Biochemist: Which surface of the target, UniProt B1L550, does this 98-residue minibinder cover?

Target sequence: MRLPEELLERARDIHSEAPSHRIKLDRVGSFGLKVPVEFKGFLLLAEADVWVSLPEGRRGVDLSRQVEAIYELSNPPKDPFSLCREAAISLLEKLNYADSSGVSIRFDAPLQDGESLKYYGVEISSIASDEIINKIRVEILGMTACPCTAELIRAYKSSEIAATHTQRSLGILEVSTKAEHPDPDKLASIIERAMSSPLRTYTKRPDEGGLVIRSLSNARLAEDVVREMIHLFLEEFGHLPEDTHILAAVRSMESVHMHDIYAERSFSLDEIRKEISSH

Starting binder: SEEEAERLADEFRELAERLGYDEIEVTREGNRFTVEAERNGVRVRITVTRDGEEIRVTVEIEKDGKRIRFEYRFTSPEYLEKILKEIERIIRLFLEEE

The predicted pose of the binder on its target:
Amino acid sequence: MRLPEELLERARDIHSEAPSHRIKLDRVGSFGLKVPVEFKGFLLLAEADVWVSLPEGRRGVDLSRQVEAIYELSNPPKDPFSLCREAAISLLEKLNYADSSGVSIRFDAPLQDGESLKYYGVEISSIASDEIINKIRVEILGMTACPCTAELIRAYKSSEIAATHTQRSLGILEVSTKAEHPDPDKLASIIERAMSSPLRTYTKRPDEGGLVIRSLSNARLAEDVVREMIHLFLEEFGHLPEDTHILAAVRSMESVHMHDIYAERSFSLDEIRKEISSH
Amino acid sequence: SEEEAERLADEFRELAERLGYDEIEVTREGNRFTVEAERNGVRVRITVTRDGEEIRVTVEIEKDGKRIRFEYRFTSPEYLEKILKEIERIIRLFLEEE
Repeated sequence: MRLPEELLERARDIHSEAPSHRIKLDRVGSFGLKVPVEFKGFLLLAEADVWVSLPEGRRGVDLSRQVEAIYELSNPPKDPFSLCREAAISLLEKLNYADSSGVSIRFDAPLQDGESLKYYGVEISSIASDEIINKIRVEILGMTACPCTAELIRAYKSSEIAATHTQRSLGILEVSTKAEHPDPDKLASIIERAMSSPLRTYTKRPDEGGLVIRSLSNARLAEDVVREMIHLFLEEFGHLPEDTHILAAVRSMESVHMHDIYAERSFSLDEIRKEISSH
Repeated sequence: SEEEAERLADEFRELAERLGYDEIEVTREGNRFTVEAERNGVRVRITVTRDGEEIRVTVEIEKDGKRIRFEYRFTSPEYLEKILKEIERIIRLFLEEE
């Protein structure tokens, strides 16, 4: 059922009124939108949130215009990073009463794994005002092997026998920058290279054995996984603005414990460079 | 290289021409090239800077007293076509009145 459009002339425009309480709002928007994106030739279903700021003198936001703006830009499906940045700018331009806008997009990114695929988590955002701030969070599972237990078993057994517990560990890189979003595949690669071994979608026994041997040969503390992630990040993304903010973290689901181990470091590029150069 | 920054400035001049700008100013100050243009009340300034191996592209767009600034930083020229297309789409959002 569609109501007559002539009613618009008789109805108050509630959104453009001043509110009873003149209080600005930081985020007013539509959350949980389903949007199609194209990533490396894959058509993926992503989830998006869109919002704008609301000044103290305006009662409401034109929410349907927010939704239209992102859906117009998502047809035909395109790169989620371009979509995120373009939508944030479009919202700010189209809803001219706002001081800022924001878009976030979440999807599972495919990654080639031999003749198969595996997936890792990506969440991106763009916050636009007189500047744009772009954020990306990448999460991917890897394998870690405990060096402490490995050393103890080596001391008990001959050096010909290597054993330790192995487990899945979740690696996290989060980057907030004024430049464009970093490539998520590069971030995922940094995380996987910092681990003892990558995880596979499936393996056959000879390949599985090799994976385990690799992880034992690259046993690392969770703390050292985080340190290696930072080292590799600086090699790849040291060109980003100096005020770029990074979080590097690992959550290890230790196979011999009832609990997880967690290690984390957050820093800006200028902060970490000063720290490294002082030693 | 120096040649990459100069070629990029030419690409952005051509981008402005494709968007209908006809008074386009290109200036050089050392390792920095600036492309400036205005059409229908939409002012654009694109600054291309080469700093070692890094190429930095800064875009400023102004319409109706509101300004937005964003940037790209890269060391590999393979992203140029994508960056050009994205910047063109963004500027077109400001040029179109709906």

Structural biologist: It covers a helix and the neighboring strand and loops. Binder I68, F70, I90 and F94 gather around target I89, flanked by salt bridges. The binder's fifth strand makes backbone hydrogen bonds with target D130, I132 and E180. All structures and binding effects here are computed, not measured. Residues belong to the binder unless I call them the target's.

Biochemist: What does Y79->K do?

Structural biologist: Computed binding stays about level, so the start remains the running best. In the second helix, tyrosine only grazes target D183, whereas lysine forms a salt bridge with target E180, to no evident benefit.

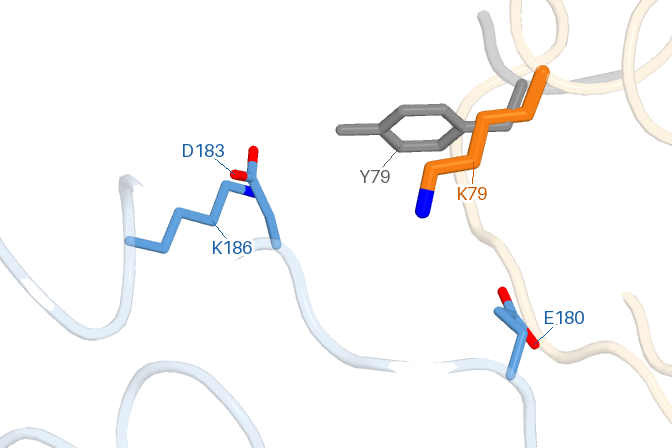
Y79->K beside target E180, D183 and K186, with the old side chain gray, the new orange and target residues blue. Dashes in these pictures mark polar contacts in a single prediction; the text counts only contacts that most of the models share.

Biochemist: And I68->L, R73->E and L93->H?

Structural biologist: They are expected to hurt badly and are dropped. The original residues touch target I89, A179, P241 and S90, but the mutant cannot be placed reliably, and no single change can be blamed.

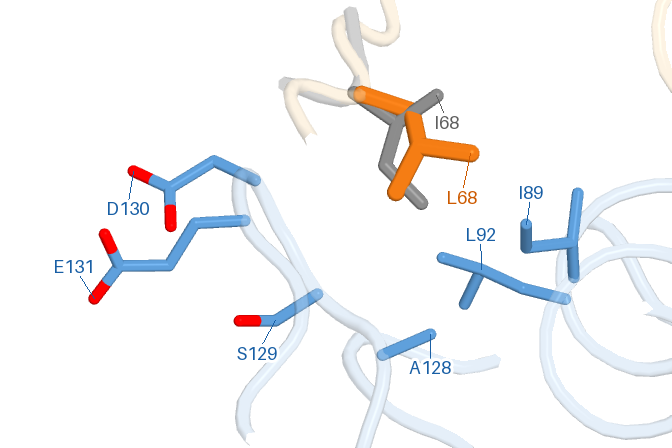
I68->L near target I89, L92 and D130.

Biochemist: How about R69->K, Y72->K, E86->K and L93->F?

Structural biologist: Computed binding goes down sharply, leaving no trustworthy pose, and none is kept. E86 normally pairs with target R85, which might repel lysine, though the other changes could matter too.

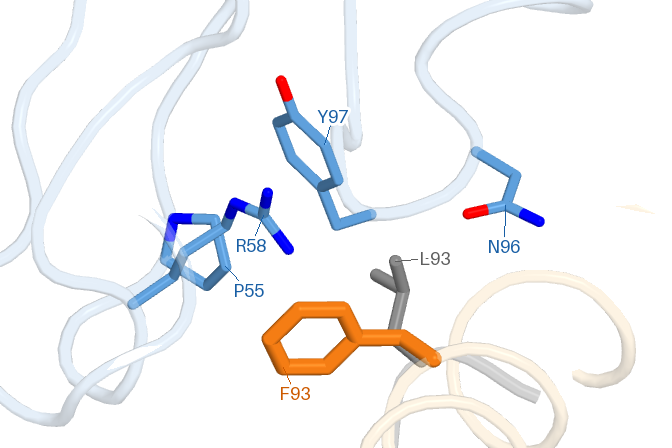
L93->F, with the old binder overlaid on the new pose, near target P55, R58, N96 and Y97.

Biochemist: What about F12->L, V44->I, V57->I and Y79->K?

Structural biologist: This mutant is slightly more likely to bind, by the model, and becomes the running best. None of the new side chains touches the target consistently, so contacts don't explain the gain.

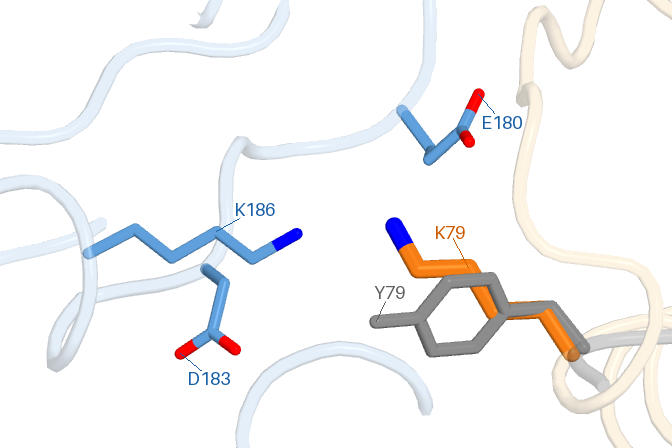
Y79->K with target E180, D183 and K186.

Biochemist: And A5->L with the reversals L12->F, I44->V and I57->V?

Structural biologist: Computed binding goes up, making the running best the start plus A5->L and Y79->K. None of these four positions holds a target contact. Leucine might stabilize the first helix, but its effect isn't isolated.

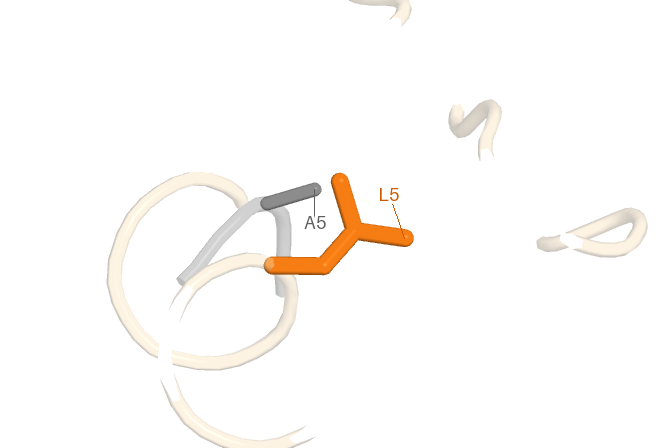
A5->L, with no target residue close enough to draw.

Biochemist: What happens with L5->A, K79->E and I83->A?

Structural biologist: They are expected to hurt greatly and are discarded. K79's salt bridge to target E180, present in the running best, disappears. Glutamate may be repelled there, and the smaller alanines may loosen the binder's fold.

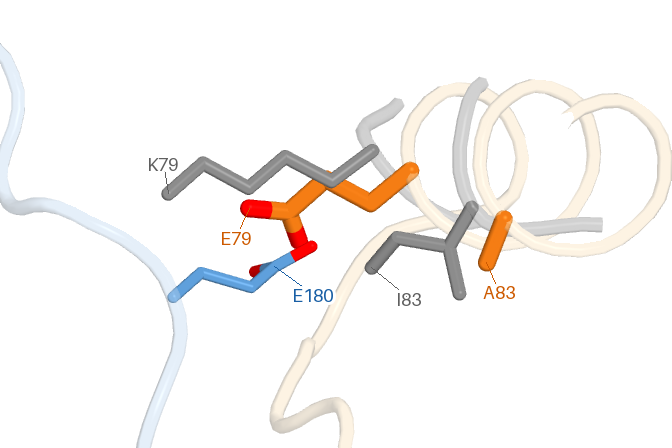
K79->E and I83->A near target E180.

Biochemist: How do K66->R and L93->M fare?

Structural biologist: Computed binding goes down, so the running best stands. Arginine adds contact with target L92 and methionine with target E86. However, F70 leaves target I89 and E71 loses its backbone bond to target E180, perhaps outweighing those additions.

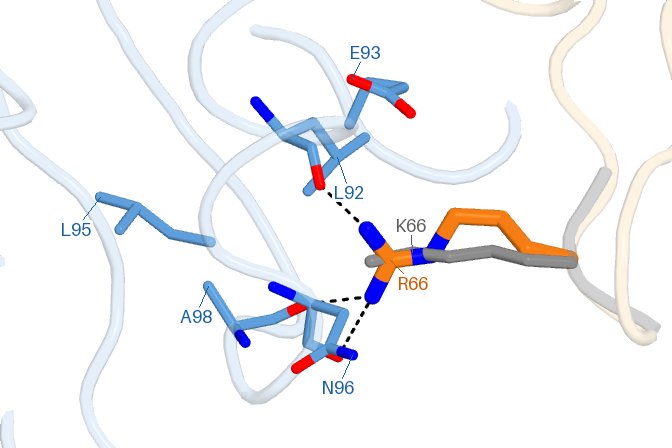
K66->R near target L92, N96 and A98.

Biochemist: And E11->K, K66->R, E71->L and R73->V?

Structural biologist: Together they are expected to help slightly, and all carry forward. K11 has no lasting target contact, while R66 adds packing against target L92. L71 and V73 still lie against target A179 and keep their backbone bonds to target E180, suggesting that these strand positions need no charge.

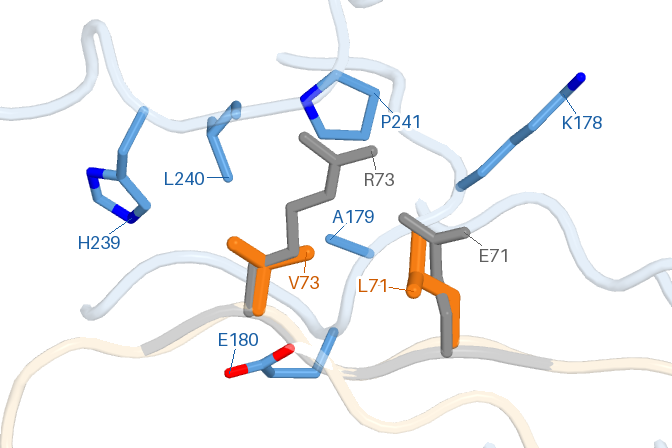
R73->V and E71->L beside target K178, A179, E180 and H239.

Biochemist: What of K11->E, V44->I and R92->E?

Structural biologist: The mutant is less likely to bind, by the model, and is set aside. These positions lack steady target contacts before and after, leaving the decline unexplained.

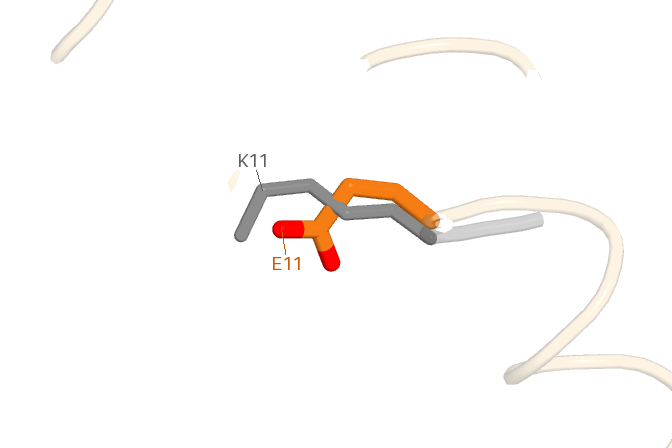
K11->E, with no target residue within drawing range.

Biochemist: What does I83->Y do alone?

Structural biologist: It is expected to hurt, so isoleucine stays. Tyrosine turns a glancing contact with target E180 into packing and a hydrogen bond, but L93 loses target S90. The larger ring may shift the second helix.

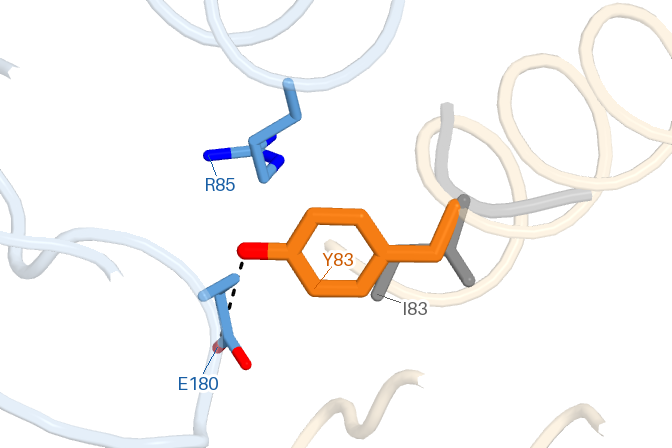
I83->Y near target R85 and E180.

Biochemist: And K11->E, V44->I and L93->M?

Structural biologist: Computed binding hardly moves, and the running best is unchanged. Methionine keeps leucine's contact with target S90 and also reaches target L73 and E86, without a net gain in this combination.

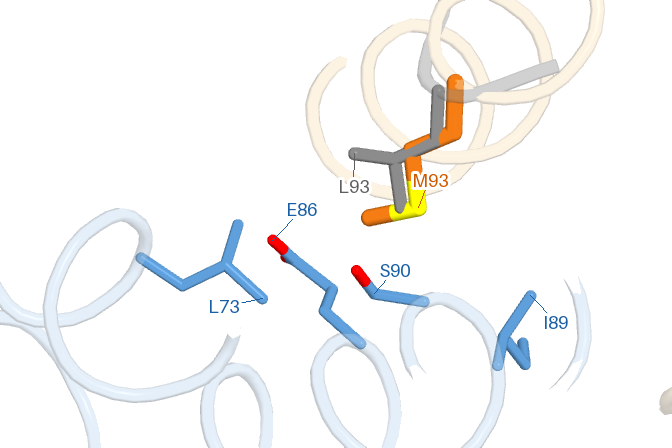
L93->M among target L73, E86, I89 and S90.

Biochemist: What if K11->E and V44->I accompany F94->W?

Structural biologist: Computed binding goes down, and these are dropped. Tryptophan meets target I89 and E93 just as phenylalanine does, but L93 loses target S90. Its bulk may be responsible, since the other two changes also occur in the preceding, neutral mutant.

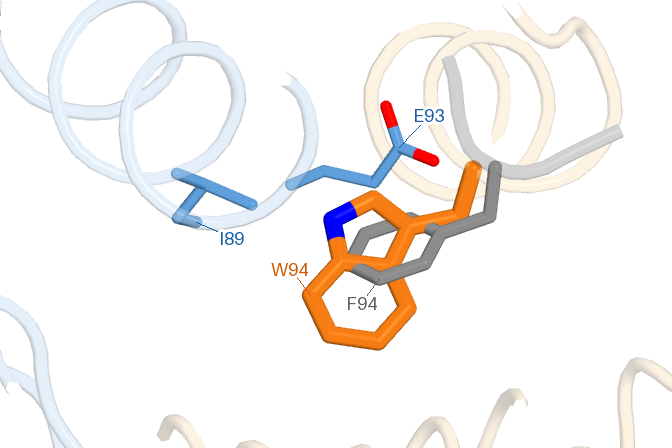
F94->W beside target I89 and E93.

Biochemist: How about F74->I, L93->M and E98->R?

Structural biologist: This mutant is more likely to bind, by the model, and becomes the running best. M93 again spans target L73, E86 and S90. Position 74 still only brushes target E180, though neighboring T75 now meets target H239. R98 sits near target R65 and K94, seemingly an unfavorable grouping of positive charges. No change earns the credit alone.

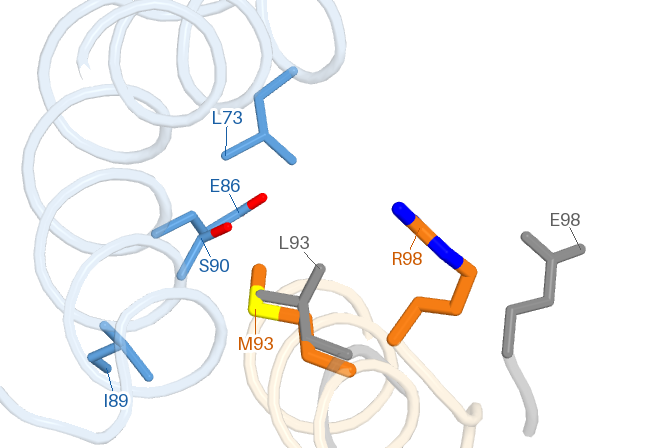
L93->M and E98->R, with target L73, E86, I89 and S90.

Biochemist: And V35->I, L71->M and K85->E?

Structural biologist: They are expected to make little difference and aren't kept. Position 71 trades target A179 for target P241, while I68 moves from target I89 to target L92. Positions 35 and 85 have no regular target partner.

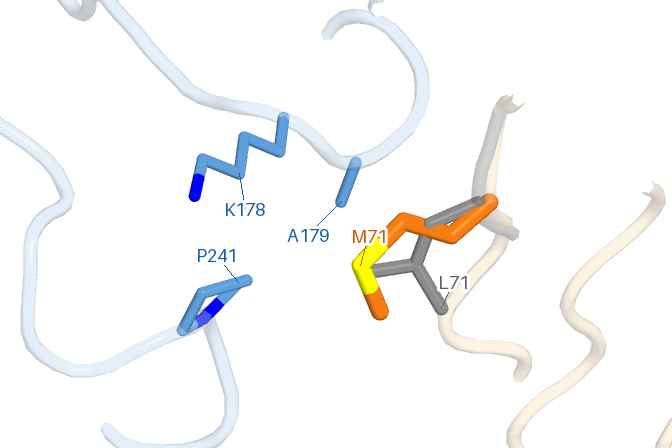
L71->M near target K178, A179 and P241.

Biochemist: What about T47->E?

Structural biologist: Computed binding is essentially unchanged, and threonine stays. Neither residue at this third-strand position engages the target steadily.

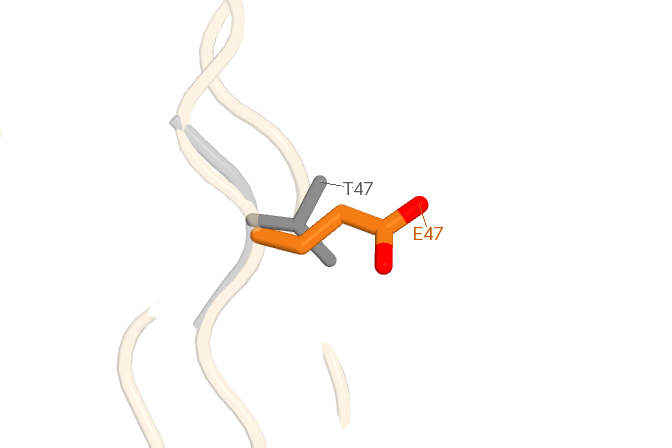
T47->E, with no target residue near enough to show.

Biochemist: How do K11->E, D51->N and L71->M fare?

Structural biologist: The mutant is far less likely to bind, by the model, and is rejected. Only L71 has steady target contacts beforehand, and afterward there is no dependable pose. K11->E and L71->M each appear in neutral mutants, so suspicion falls on D51->N or the combination.

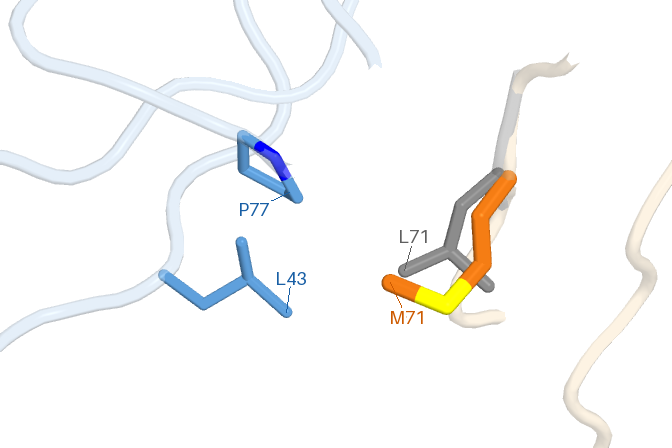
L71->M, with the old binder overlaid on the new pose, near target L43 and P77.

Biochemist: And K63->F with E86->W?

Structural biologist: Computed binding goes down steeply, and neither is retained. Aromatic rings cannot replace the salt bridges from K63 to target E93 and from E86 to target R85. That plausibly explains why no convincing pose emerges, though the two effects can't be separated.

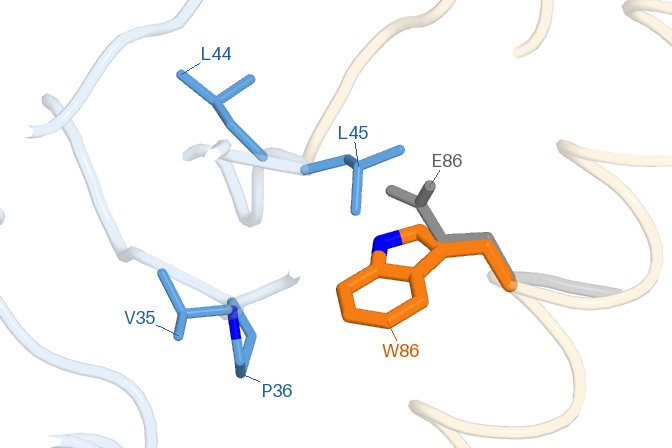
E86->W, with the old binder overlaid on the new pose, near target V35, P36, L44 and L45.

Biochemist: Which design is best overall?

Structural biologist: The one carrying A5->L, E11->K, K66->R, E71->L, R73->V, F74->I, Y79->K, L93->M and E98->R. By the model, it is far more likely to bind than the start.

Its sequence: SEEELERLADKFRELAERLGYDEIEVTREGNRFTVEAERNGVRVRITVTRDGEEIRVTVEIEKDGRRIRFLYVITSPEKLEKILKEIERIIRMFLEER

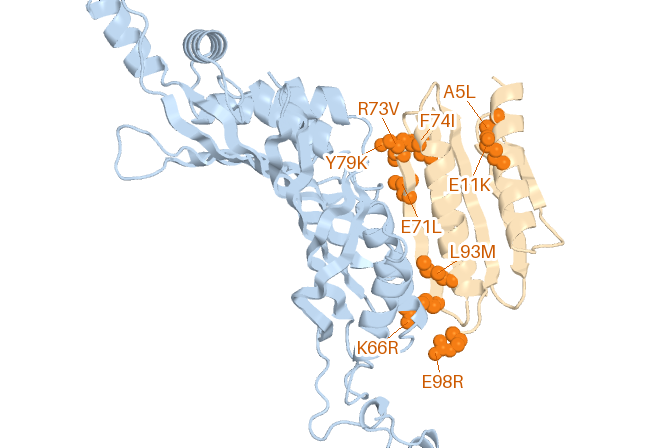
The final complex, with the target pale blue, the binder pale orange and side chains differing from the start as orange spheres.

Biochemist: So what does this target want from a binder?

Structural biologist: The predictions favor hydrophobic side chains at 68, 70, 90 and 94 around target I89, bordered by complementary charges: K63 for target E93, E86 for target R85 and R89 for target E86. They favor a strand that bonds through its backbone at 69 and 73, with nonpolar L71 and V73 against target A179. R66 and a flexible M93 fit too, though they accompany gains only in certain combinations.

They argue against tyrosine at 83 and, less certainly because the changes come in groups, against tryptophan at 94 or losing the charge pairs at 63 and 86. Extra contacts appear to be a poor trade when existing packing is lost.